User: One arginine on a loop of my target is surrounded by aspartates from both chains of an antibody Fv. The target is an alcohol dehydrogenase from Micrococcales, or possibly one domain of it.

Target sequence: MRRCSRTACAAEAVATLTYDYADSMAVLGPLAFTREPHSYDLCARHAERTSAPRGWQIIRHVTLGEVGFTA

Starting design: VH: EVQLVQSGAEVKKPGSSVKVSCKASGGTFSKSIISWVRQAPGQGLEWMGVILLEFGTINYAQKFQGRVTITADESTSTAYMELSSLRSEDTAVYYCARGGDNLDDYSGFLYWGQGTLVTVSS VL: NFMLTQPHSVSESPGKTVTISCTRSSGSIGIQYVQWYQQRPGSAPTTVIYDDDYRHSGVPDRFSGSIDSSSNSASLTISGLKTEDEADYYCQSYDISTYELVFGGGTKLTVL

Modelled complex:
């Protein structure tokens, strides 16, 4: 079972946040099949509240508040 | 354990500049998200800006835009805050503070430096 | 942008429970995380609660954080109050529209 990577969070992960430095994009998508060094697994609560720093875009491929994947 | 150790107290004249250092140990410095927060005597906490090393970005509070410069030196694991055109109302304790190890931990702090008193007087 | 409003001071007796409120002036309190910091006199702040309700390492379980959507506020609750809890307490959140961190005005807790 994959857990949320936020400090002290024990909730089950449902999404993966991935940073694309080349395009200055933070991509929040379905839970990735494999872990990548520049990605972070998040529970629904933490995924819902994810934002991007100034100068970066956030791209959301996951419906906030849902458990699992969305198309 | 992440530790943040700041440079010592400074006394400055109006119109001059001050540069405060914040040496980090523990954690991964390149993933550090380091903010600067000040506190005037008897007053509350005031956020000044943040450097997000992995992203290569810096955000300044609008109030300090044009007077504050935040930098970092990865070789020494040290962040710096420089405040220019000092006035008496800039007398405050200046803190560095750091989020957790996730690159999205820029909305709050887990670790605080001990503070650096900057006194601006003529 | 928004403000976070805290009572200027609260007091309570040892062993009792105190709750410190943090009310957001516009936009939902639940949009972004609320942190709570403790600052004892003459000391740097320390983090007691982050992400609304998670205790930082070393913080006693008598400290708890909560969110109340109906009053648009966060609360820090300290049960079994001890004299060492006497400190200033600040809430903090993030303004996504300005990319700035926002602090509450602080609450002085006195333990009588």
């Amino acid at each position: 079972m994959r857990r949320c990577s936020r400090t002290a969070c024990a909730a089950e992960a449902v999404a993966t946040l991935t940073y694309d430095y080349a395009d200055s994009m933070a991509v929040l998508g379905p839970l990735a099949f494999t872990r990548e060094p520049h990605s972070y697994d998040l529970c629904a609560r933490h995924a819902e509240r994810t934002s991007a720093p100034r100068g970066w875009q956030i791209i959301r491929h996951v419906t906030l508040g849902e458990v699992g994947f969305t198309a | 354990e992440v530790q943040l150790v700041q440079s010592g107290a400074e006394v400055k004249k109006p119109g001059s500049s001050v540069k405060v250092s914040c040496k980090a140990s523990g954690g991964t410095f390149s993933k550090s998200i380091i903010s600067w927060v000040r506190q005037a005597p008897g007053q509350g906490l005031e956020w000044m800006g943040v450097i997000l090393l992995e992203f290569g970005t810096i955000n300044y509070a609008q109030k300090f835009q044009g007077r504050v410069t935040i930098t970092a030196d990865e070789s020494t694991s040290t962040a710096y805050m420089e405040l220019s055109s000092l006035r008496s109302e800039d007398t405050a304790v200046y803190y560095c503070a750091r989020g957790g190890d996730n690159l999205d931990d820029y909305s709050g702090f887990l670790y605080w430096g001990q503070g650096t008193l900057v006194t601006v007087s003529s | 942008n928004f403000m976070l409003t805290q009572p200027h001071s609260v007091s309570e007796s040892p062993g009792k429970t105190v709750t410190i409120s943090c009310t957001r002036s516009s936009g939902s309190i639940g949009i972004q995380y609320v942190q709570w910091y403790q600052q004892r006199p003459g000391s740097a702040p320390t983090t007691v609660i982050y992400d609304d309700d998670y205790r930082h390492s070393g913080v006693p379980d008598r400290f708890s954080g909560s969110i109340d959507s109906s009053s648009n506020s966060a609360s820090l609750t300290i049960s079994g109050l001890k004299t060492e809890d006497e400190a200033d307490y600040y809430c903090q959140s993030y303004d996504i529209s300005t990319y700035e961190l926002v602090f509450g005005g602080g609450t002085k807790l006195t333990v009588l």

How should I read the comparisons?

Advisor: Every structure and every effect on binding here is a computer prediction, with no measurement behind it. Each variant is compared with the template, the best design up to that point. Antibody residues are marked heavy or light and numbered sequentially along each chain, without an antibody numbering scheme. Your arginine is target Arg6.

User: What does light D51L do?

Advisor: It is predicted to impair binding. Light Asp51, in CDR-L2, forms a salt bridge with target Arg6, a hydrogen bond to His46 and a backbone hydrogen bond to Arg45. A leucine side chain offers neither charge nor hydrogen bonding, which probably explains the loss, though the variant yields no reliable pose.

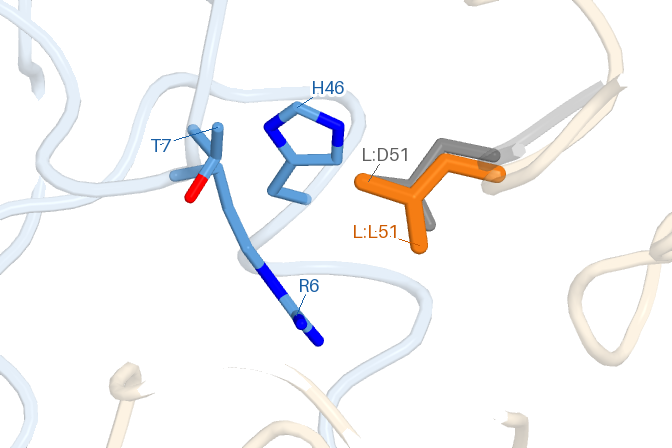
Light D51L near target Arg6, Thr7 and His46, with the old side chain gray, the new one orange and target residues blue. Each close-up shows one of several predicted models, with close polar atoms joined by dashes; the text follows the consensus of the predictions, so the two can differ.

User: And arginine there, light D51R?

Advisor: That comes out far behind in the prediction. Its binding geometry is uncertain, but it would put a long, positive side chain beside target Arg6 and Arg45. Repulsion on top of the missing salt bridge could explain why it fares worse than leucine.

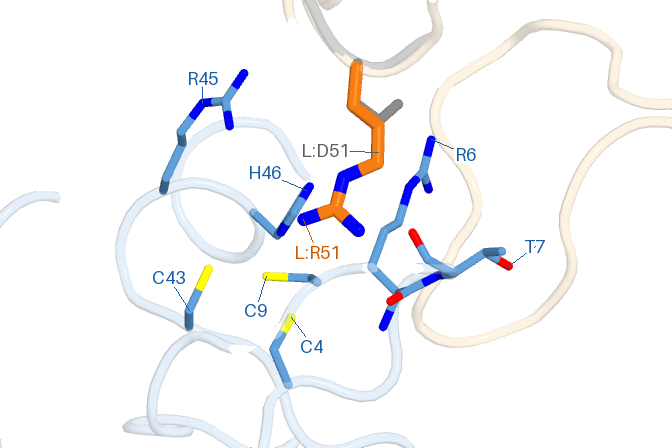
Light D51R laid onto the template's pose, near target Arg6, Arg45 and His46.

User: What about heavy L52M?

Advisor: It is predicted to be tolerated, with no real difference, so the template stays. Heavy Leu52 in CDR-H2 rests against target Pro53, and methionine does the same. Either nonpolar side chain seems able to cover the proline ring.

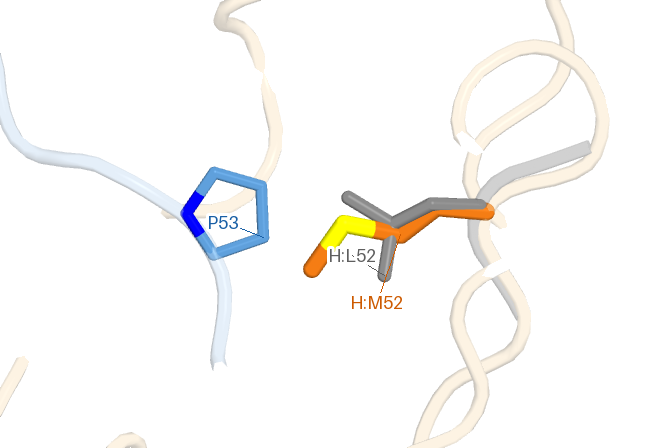
Heavy L52M beside target Pro53.

User: How does light Y99V fare?

Advisor: The predicted loss is large. Light Tyr99 in CDR-L3 lies against target Pro53 and Arg54. Valine is probably too short to replace that broad ring, although there is no dependable pose to confirm it.

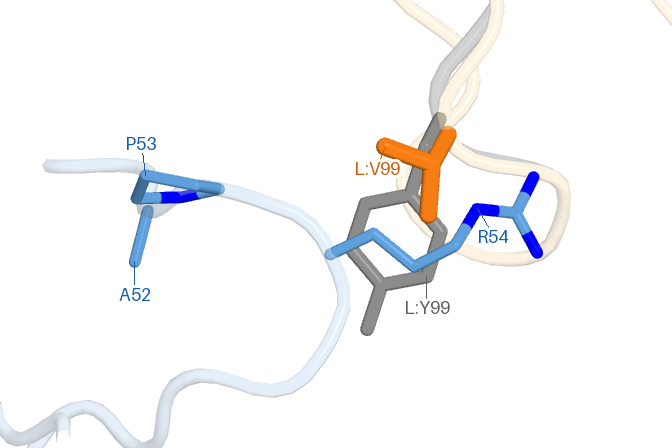
Light Y99V with target Ala52, Pro53 and Arg54.

User: What happens with light D51R+Y54V?

Advisor: The predicted effect is strongly negative, and the antibody cannot be placed with confidence. Besides reversing the charge near target Arg6, this removes the ring of light Tyr54, which extends from CDR-L2 onto target Cys9 and His46. Light D51R already does badly alone, so the valine's share is unknown.

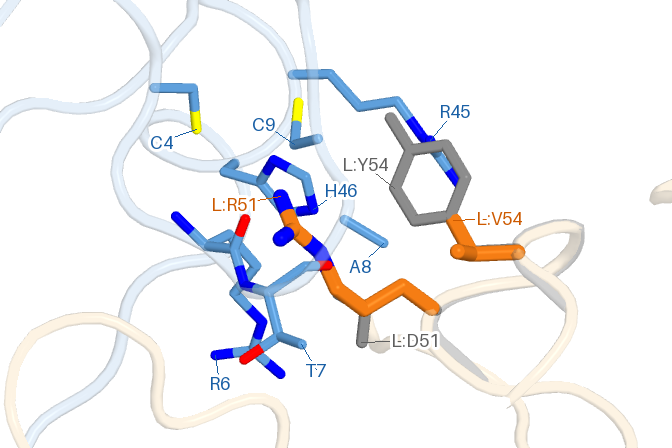
Light D51R+Y54V laid onto the template's pose, near target Arg6, Cys9, Arg45 and His46.

User: And heavy T57S?

Advisor: It comes out about level in the prediction and is not kept. Heavy Thr57 in CDR-H2 only grazes target Arg54 and Trp56, as does serine, so threonine's extra methyl group appears to contribute little.

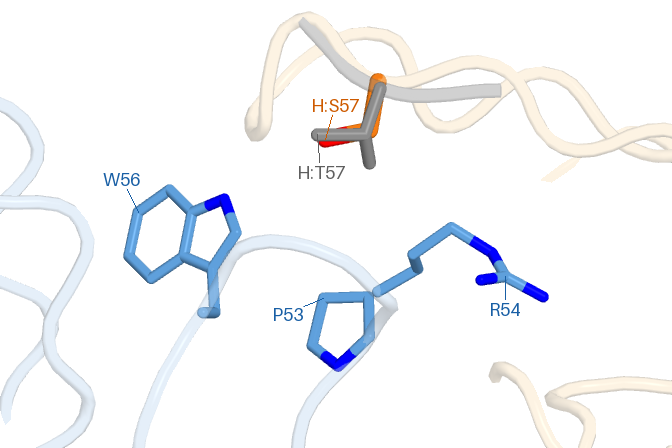
Heavy T57S near target Pro53, Arg54 and Trp56.

User: What about heavy F55L+L103P?

Advisor: This gives a large predicted gain and becomes the template. Heavy Leu55 in CDR-H2 nestles against target Tyr19, Tyr21, Pro53 and Trp56, as phenylalanine does. Heavy Pro103 in CDR-H3 likewise keeps leucine's contacts with target Tyr19 and Tyr40.

Their neighbours adjust. Heavy Glu54 trades its side-chain contacts with target Tyr21 for a backbone hydrogen bond to it and a hydrogen bond to Tyr40. Heavy Asp105 settles against target Arg6, while heavy Asn102 loses its bond to the backbone of target Ser5. Leucine may fit the aromatic patch more easily, and proline may stiffen its loop, but neither can be credited separately.

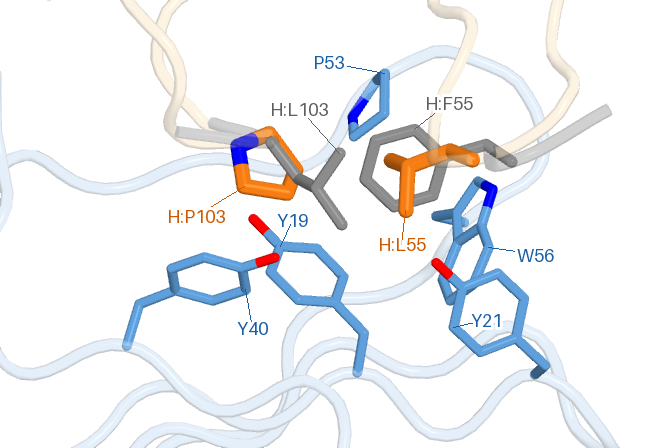
Heavy F55L+L103P among target Tyr19, Tyr21, Tyr40, Pro53 and Trp56.

User: What does heavy Y106D do?

Advisor: It is predicted to be very damaging. Heavy Tyr106 in CDR-H3 hydrogen-bonds to target Ser51 and to the backbone of Ser51 and Ala52, while its ring covers Ala52 and Pro53. No trustworthy pose emerges for aspartate, which presumably lacks the reach and surface to do both jobs.

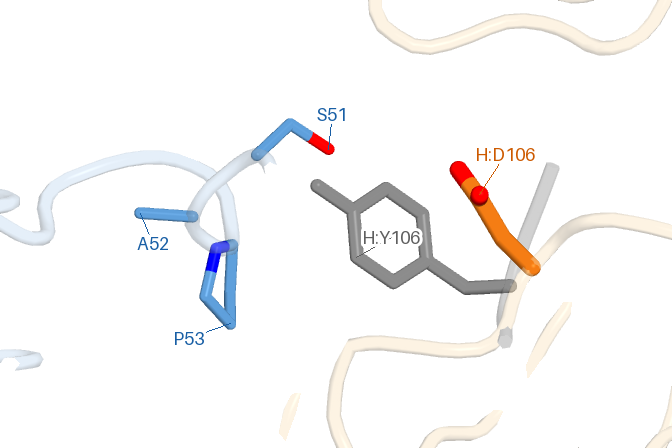
Heavy Y106D beside target Ser51, Ala52 and Pro53.

User: How about heavy N102L+D104N?

Advisor: This CDR-H3 pair comes out behind in the prediction. Heavy Leu102 still touches target Ser5 and Tyr40 but lacks asparagine's hydrogen bond to Ser5. Heavy Asn104 gives up aspartate's salt bridge with target Arg6, and bonds to Tyr19 and the Ser51 backbone. Elsewhere, heavy Asp101 gains a hydrogen bond to target Thr7, while heavy Glu54, Asn59 and Asp105 lose contacts. The missing charge is a plausible cause, though it is not isolated.

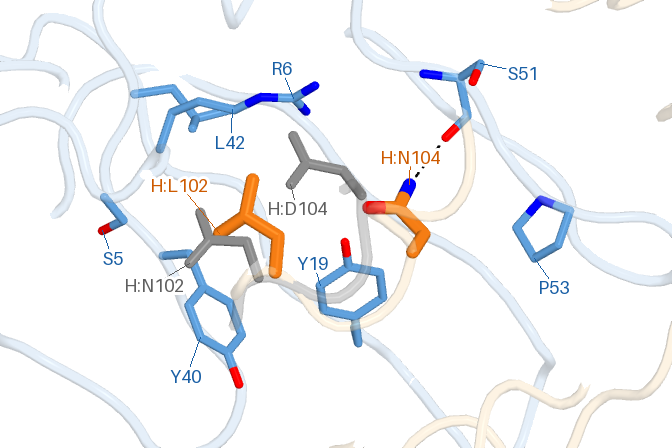
Heavy N102L+D104N near target Ser5, Arg6, Tyr19, Tyr40 and Ser51.

User: And heavy E54K+N59R?

Advisor: These CDR-H2 changes are predicted to impair binding severely. Heavy Lys54 leans on target Tyr21 without glutamate's hydrogen bonds to Tyr21 and Tyr40. Heavy Arg59 still touches target Arg54, but replaces asparagine's hydrogen bond with a close approach of like charges. Either change could be responsible, or both.

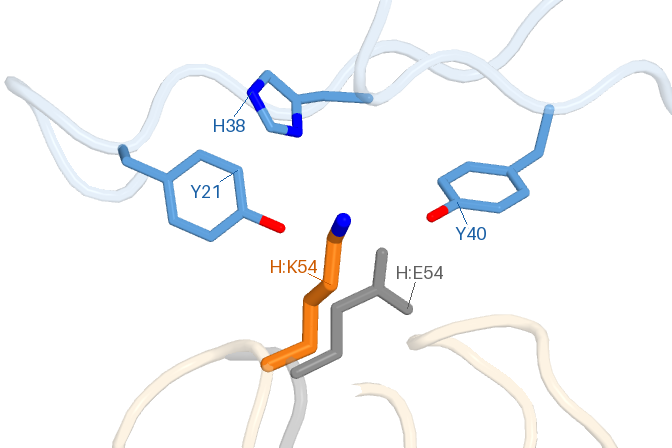
Heavy E54K with target Tyr21, His38 and Tyr40.

User: What comes of heavy G100L+L110H?

Advisor: A predicted loss. In CDR-H3, heavy Leu100 presses on target Thr7, which glycine hardly reaches, but heavy His110 fails to keep leucine's steady contact with that threonine. Heavy Asn102 also lets go of target Ser5. The added packing apparently does not make up for what is lost.

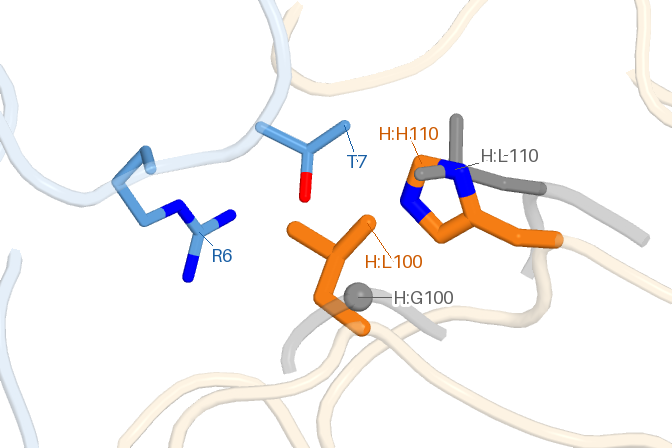
Heavy G100L+L110H near target Arg6 and Thr7.

User: What about light D52K?

Advisor: Its predicted effect is sharply negative. Light Asp52 in CDR-L2 forms salt bridges with Arg45 and Arg49 on the target's helix. Lysine would remove them and probably repel both arginines, though the variant's pose is too uncertain to show this.

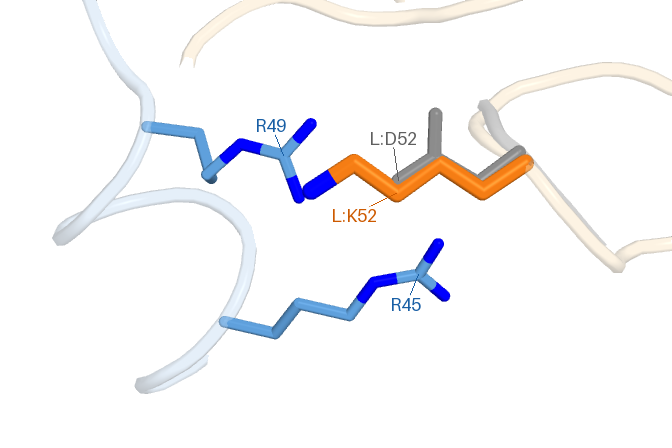
Light D52K laid onto the template's pose, beside target Arg45 and Arg49.

User: And heavy N59Y + light D51V?

Advisor: The prediction puts it far behind the template. Heavy Tyr59 stays against target Arg54 but loses the hydrogen bond. Light Val51 keeps the backbone bond to target Arg45, without the Arg6 salt bridge or the His46 hydrogen bond. Heavy Glu54 gains a bond to target His38, apparently too little to compensate. This fits the other replacements of light Asp51, although the tyrosine may contribute.

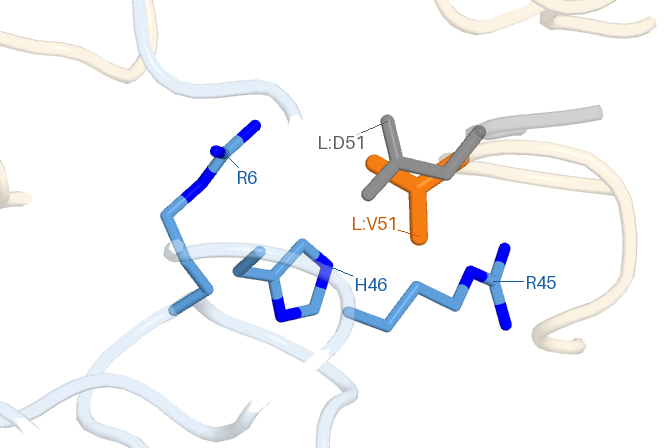
Light D51V with target Arg6, Arg45 and His46.

User: What is the effect of heavy N102E?

Advisor: It is predicted to be damaging. Heavy Asn102 hydrogen-bonds to target Ser5 and sits against Ser5 and Tyr40. Glutamate touches target Ser5 and Arg6, but loses the hydrogen bond and the Tyr40 contact, and forms no salt bridge in return. An acid near an arginine apparently needs the geometry to pair with it, and this arginine already has three aspartate partners.

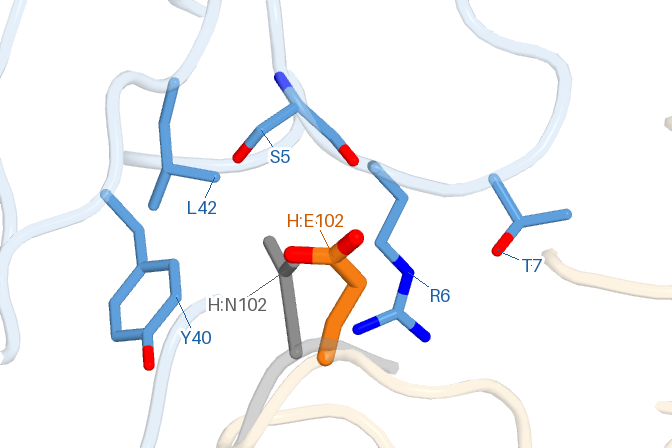
Heavy N102E near target Ser5, Arg6 and Tyr40.

User: How does heavy L52I+N59E fare?

Advisor: It is predicted to improve binding, and both changes join the template. Heavy Ile52 keeps leucine's contact with target Pro53. Heavy Glu59 still lies along target Arg54 and forms a salt bridge in place of asparagine's hydrogen bond. Charge pairing is an attractive explanation, but isoleucine's branched shape may also matter.

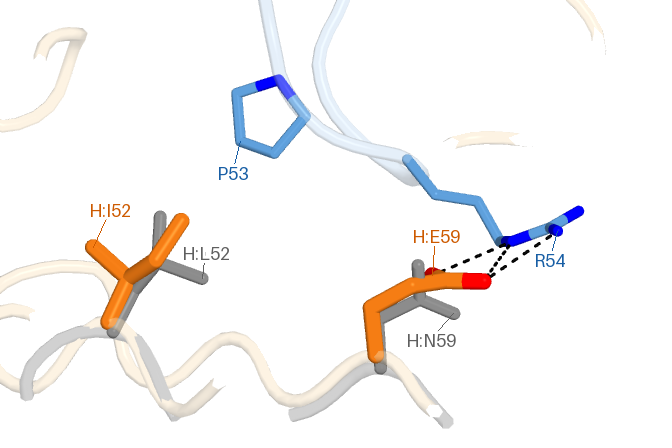
Heavy L52I+N59E beside target Pro53 and Arg54.

User: What does light Y33F do?

Advisor: It comes out ahead in the prediction and is carried forward. Light Tyr33 in CDR-L1 rests on target His46 and Arg49, and phenylalanine keeps both while also reaching Arg45. Light Gln32 gains a hydrogen bond to the backbone of target Arg49, and heavy Asn102 now touches target Arg6. In exchange, heavy Lys31 loses a hydrogen bond to target Tyr40, heavy Asp104 its backbone bond to target Arg6, and heavy Tyr106 its packing against target Ala52. Without the hydroxyl, the ring may sit more snugly against the helix.

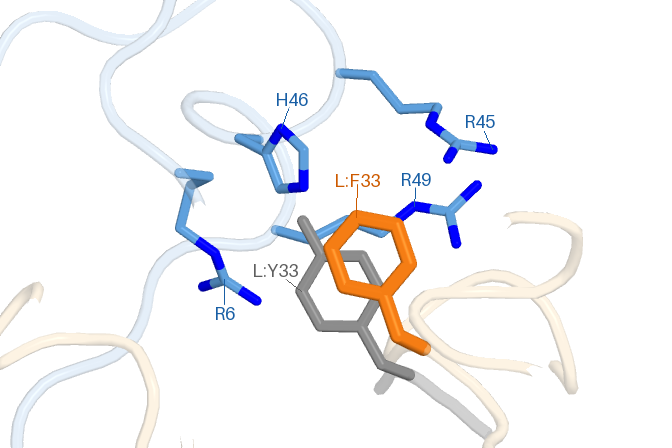
Light Y33F with target Arg6, Arg45, His46 and Arg49.

User: What about heavy L110S + light D52E?

Advisor: That brings a large predicted loss. Heavy Ser110 does not hold leucine's contact with target Thr7, and light Glu52 drops aspartate's salt bridge with target Arg49 despite having the same charge. The antibody also moves on the target, separating heavy Leu55, heavy Asn102 and light Gln32 from target Pro53, Arg6 and Arg49 respectively. Serine may be too small or glutamate too long, but their effects cannot be told apart.

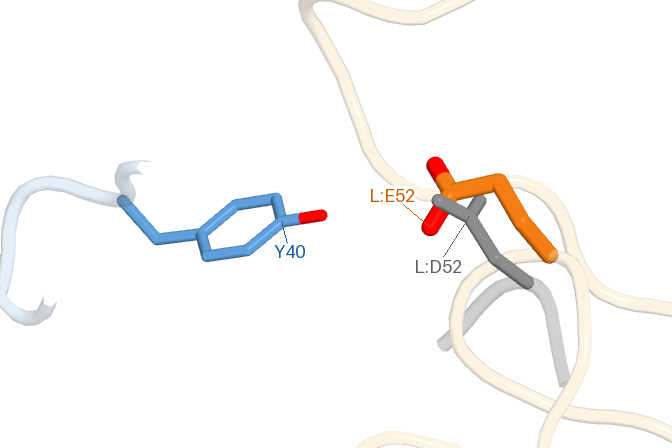
Light D52E with the template laid onto the variant's pose, and target Tyr40 drawn.

User: Which design is best overall?

Advisor: The one carrying heavy L52I+F55L+N59E+L103P and light Y33F. It comes out far ahead of the starting design in the prediction, and its interface is modelled with confidence.

Final design: VH: EVQLVQSGAEVKKPGSSVKVSCKASGGTFSKSIISWVRQAPGQGLEWMGVIILELGTIEYAQKFQGRVTITADESTSTAYMELSSLRSEDTAVYYCARGGDNPDDYSGFLYWGQGTLVTVSS VL: NFMLTQPHSVSESPGKTVTISCTRSSGSIGIQFVQWYQQRPGSAPTTVIYDDDYRHSGVPDRFSGSIDSSSNSASLTISGLKTEDEADYYCQSYDISTYELVFGGGTKLTVL

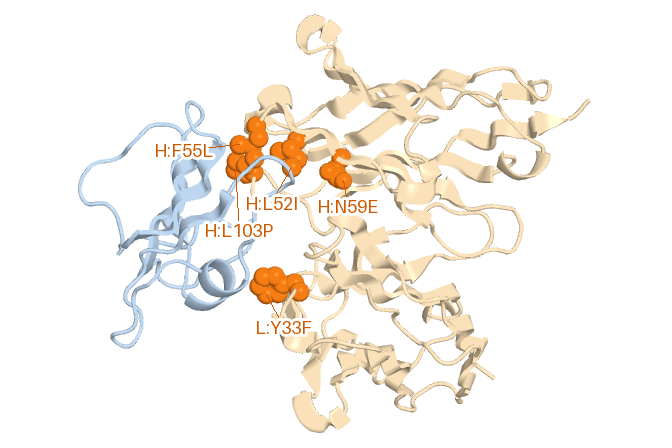
The whole final complex, with the target pale blue, the antibody pale orange and the side chains that differ from the start as orange spheres.

User: So what does this target want from a binder?

Advisor: The predictions favor acids facing its arginines. Light Asp51 and heavy Asp104 and Asp105 surround target Arg6, light Asp52 and Asp53 pair with target Arg49 and Arg45, and heavy Glu59 meets target Arg54.

They also favor aromatic rings at heavy 106 and light 99 around target Pro53, with an aliphatic side chain at heavy 52, and phenylalanine at light 33 against the helix. Heavy Leu55 and Pro103 together suit the aromatic patch around target Tyr19. Heavy Asn102 seems worth keeping beside target Ser5, as does heavy Leu110 on target Thr7, though that leucine is only changed in pairs.

The predictions argue against positive charges near the arginines, nonpolar replacements for light Asp51, and short side chains in place of heavy Tyr106 or light Tyr99. Extra acids look useful only where they can form a salt bridge without giving up the surrounding packing.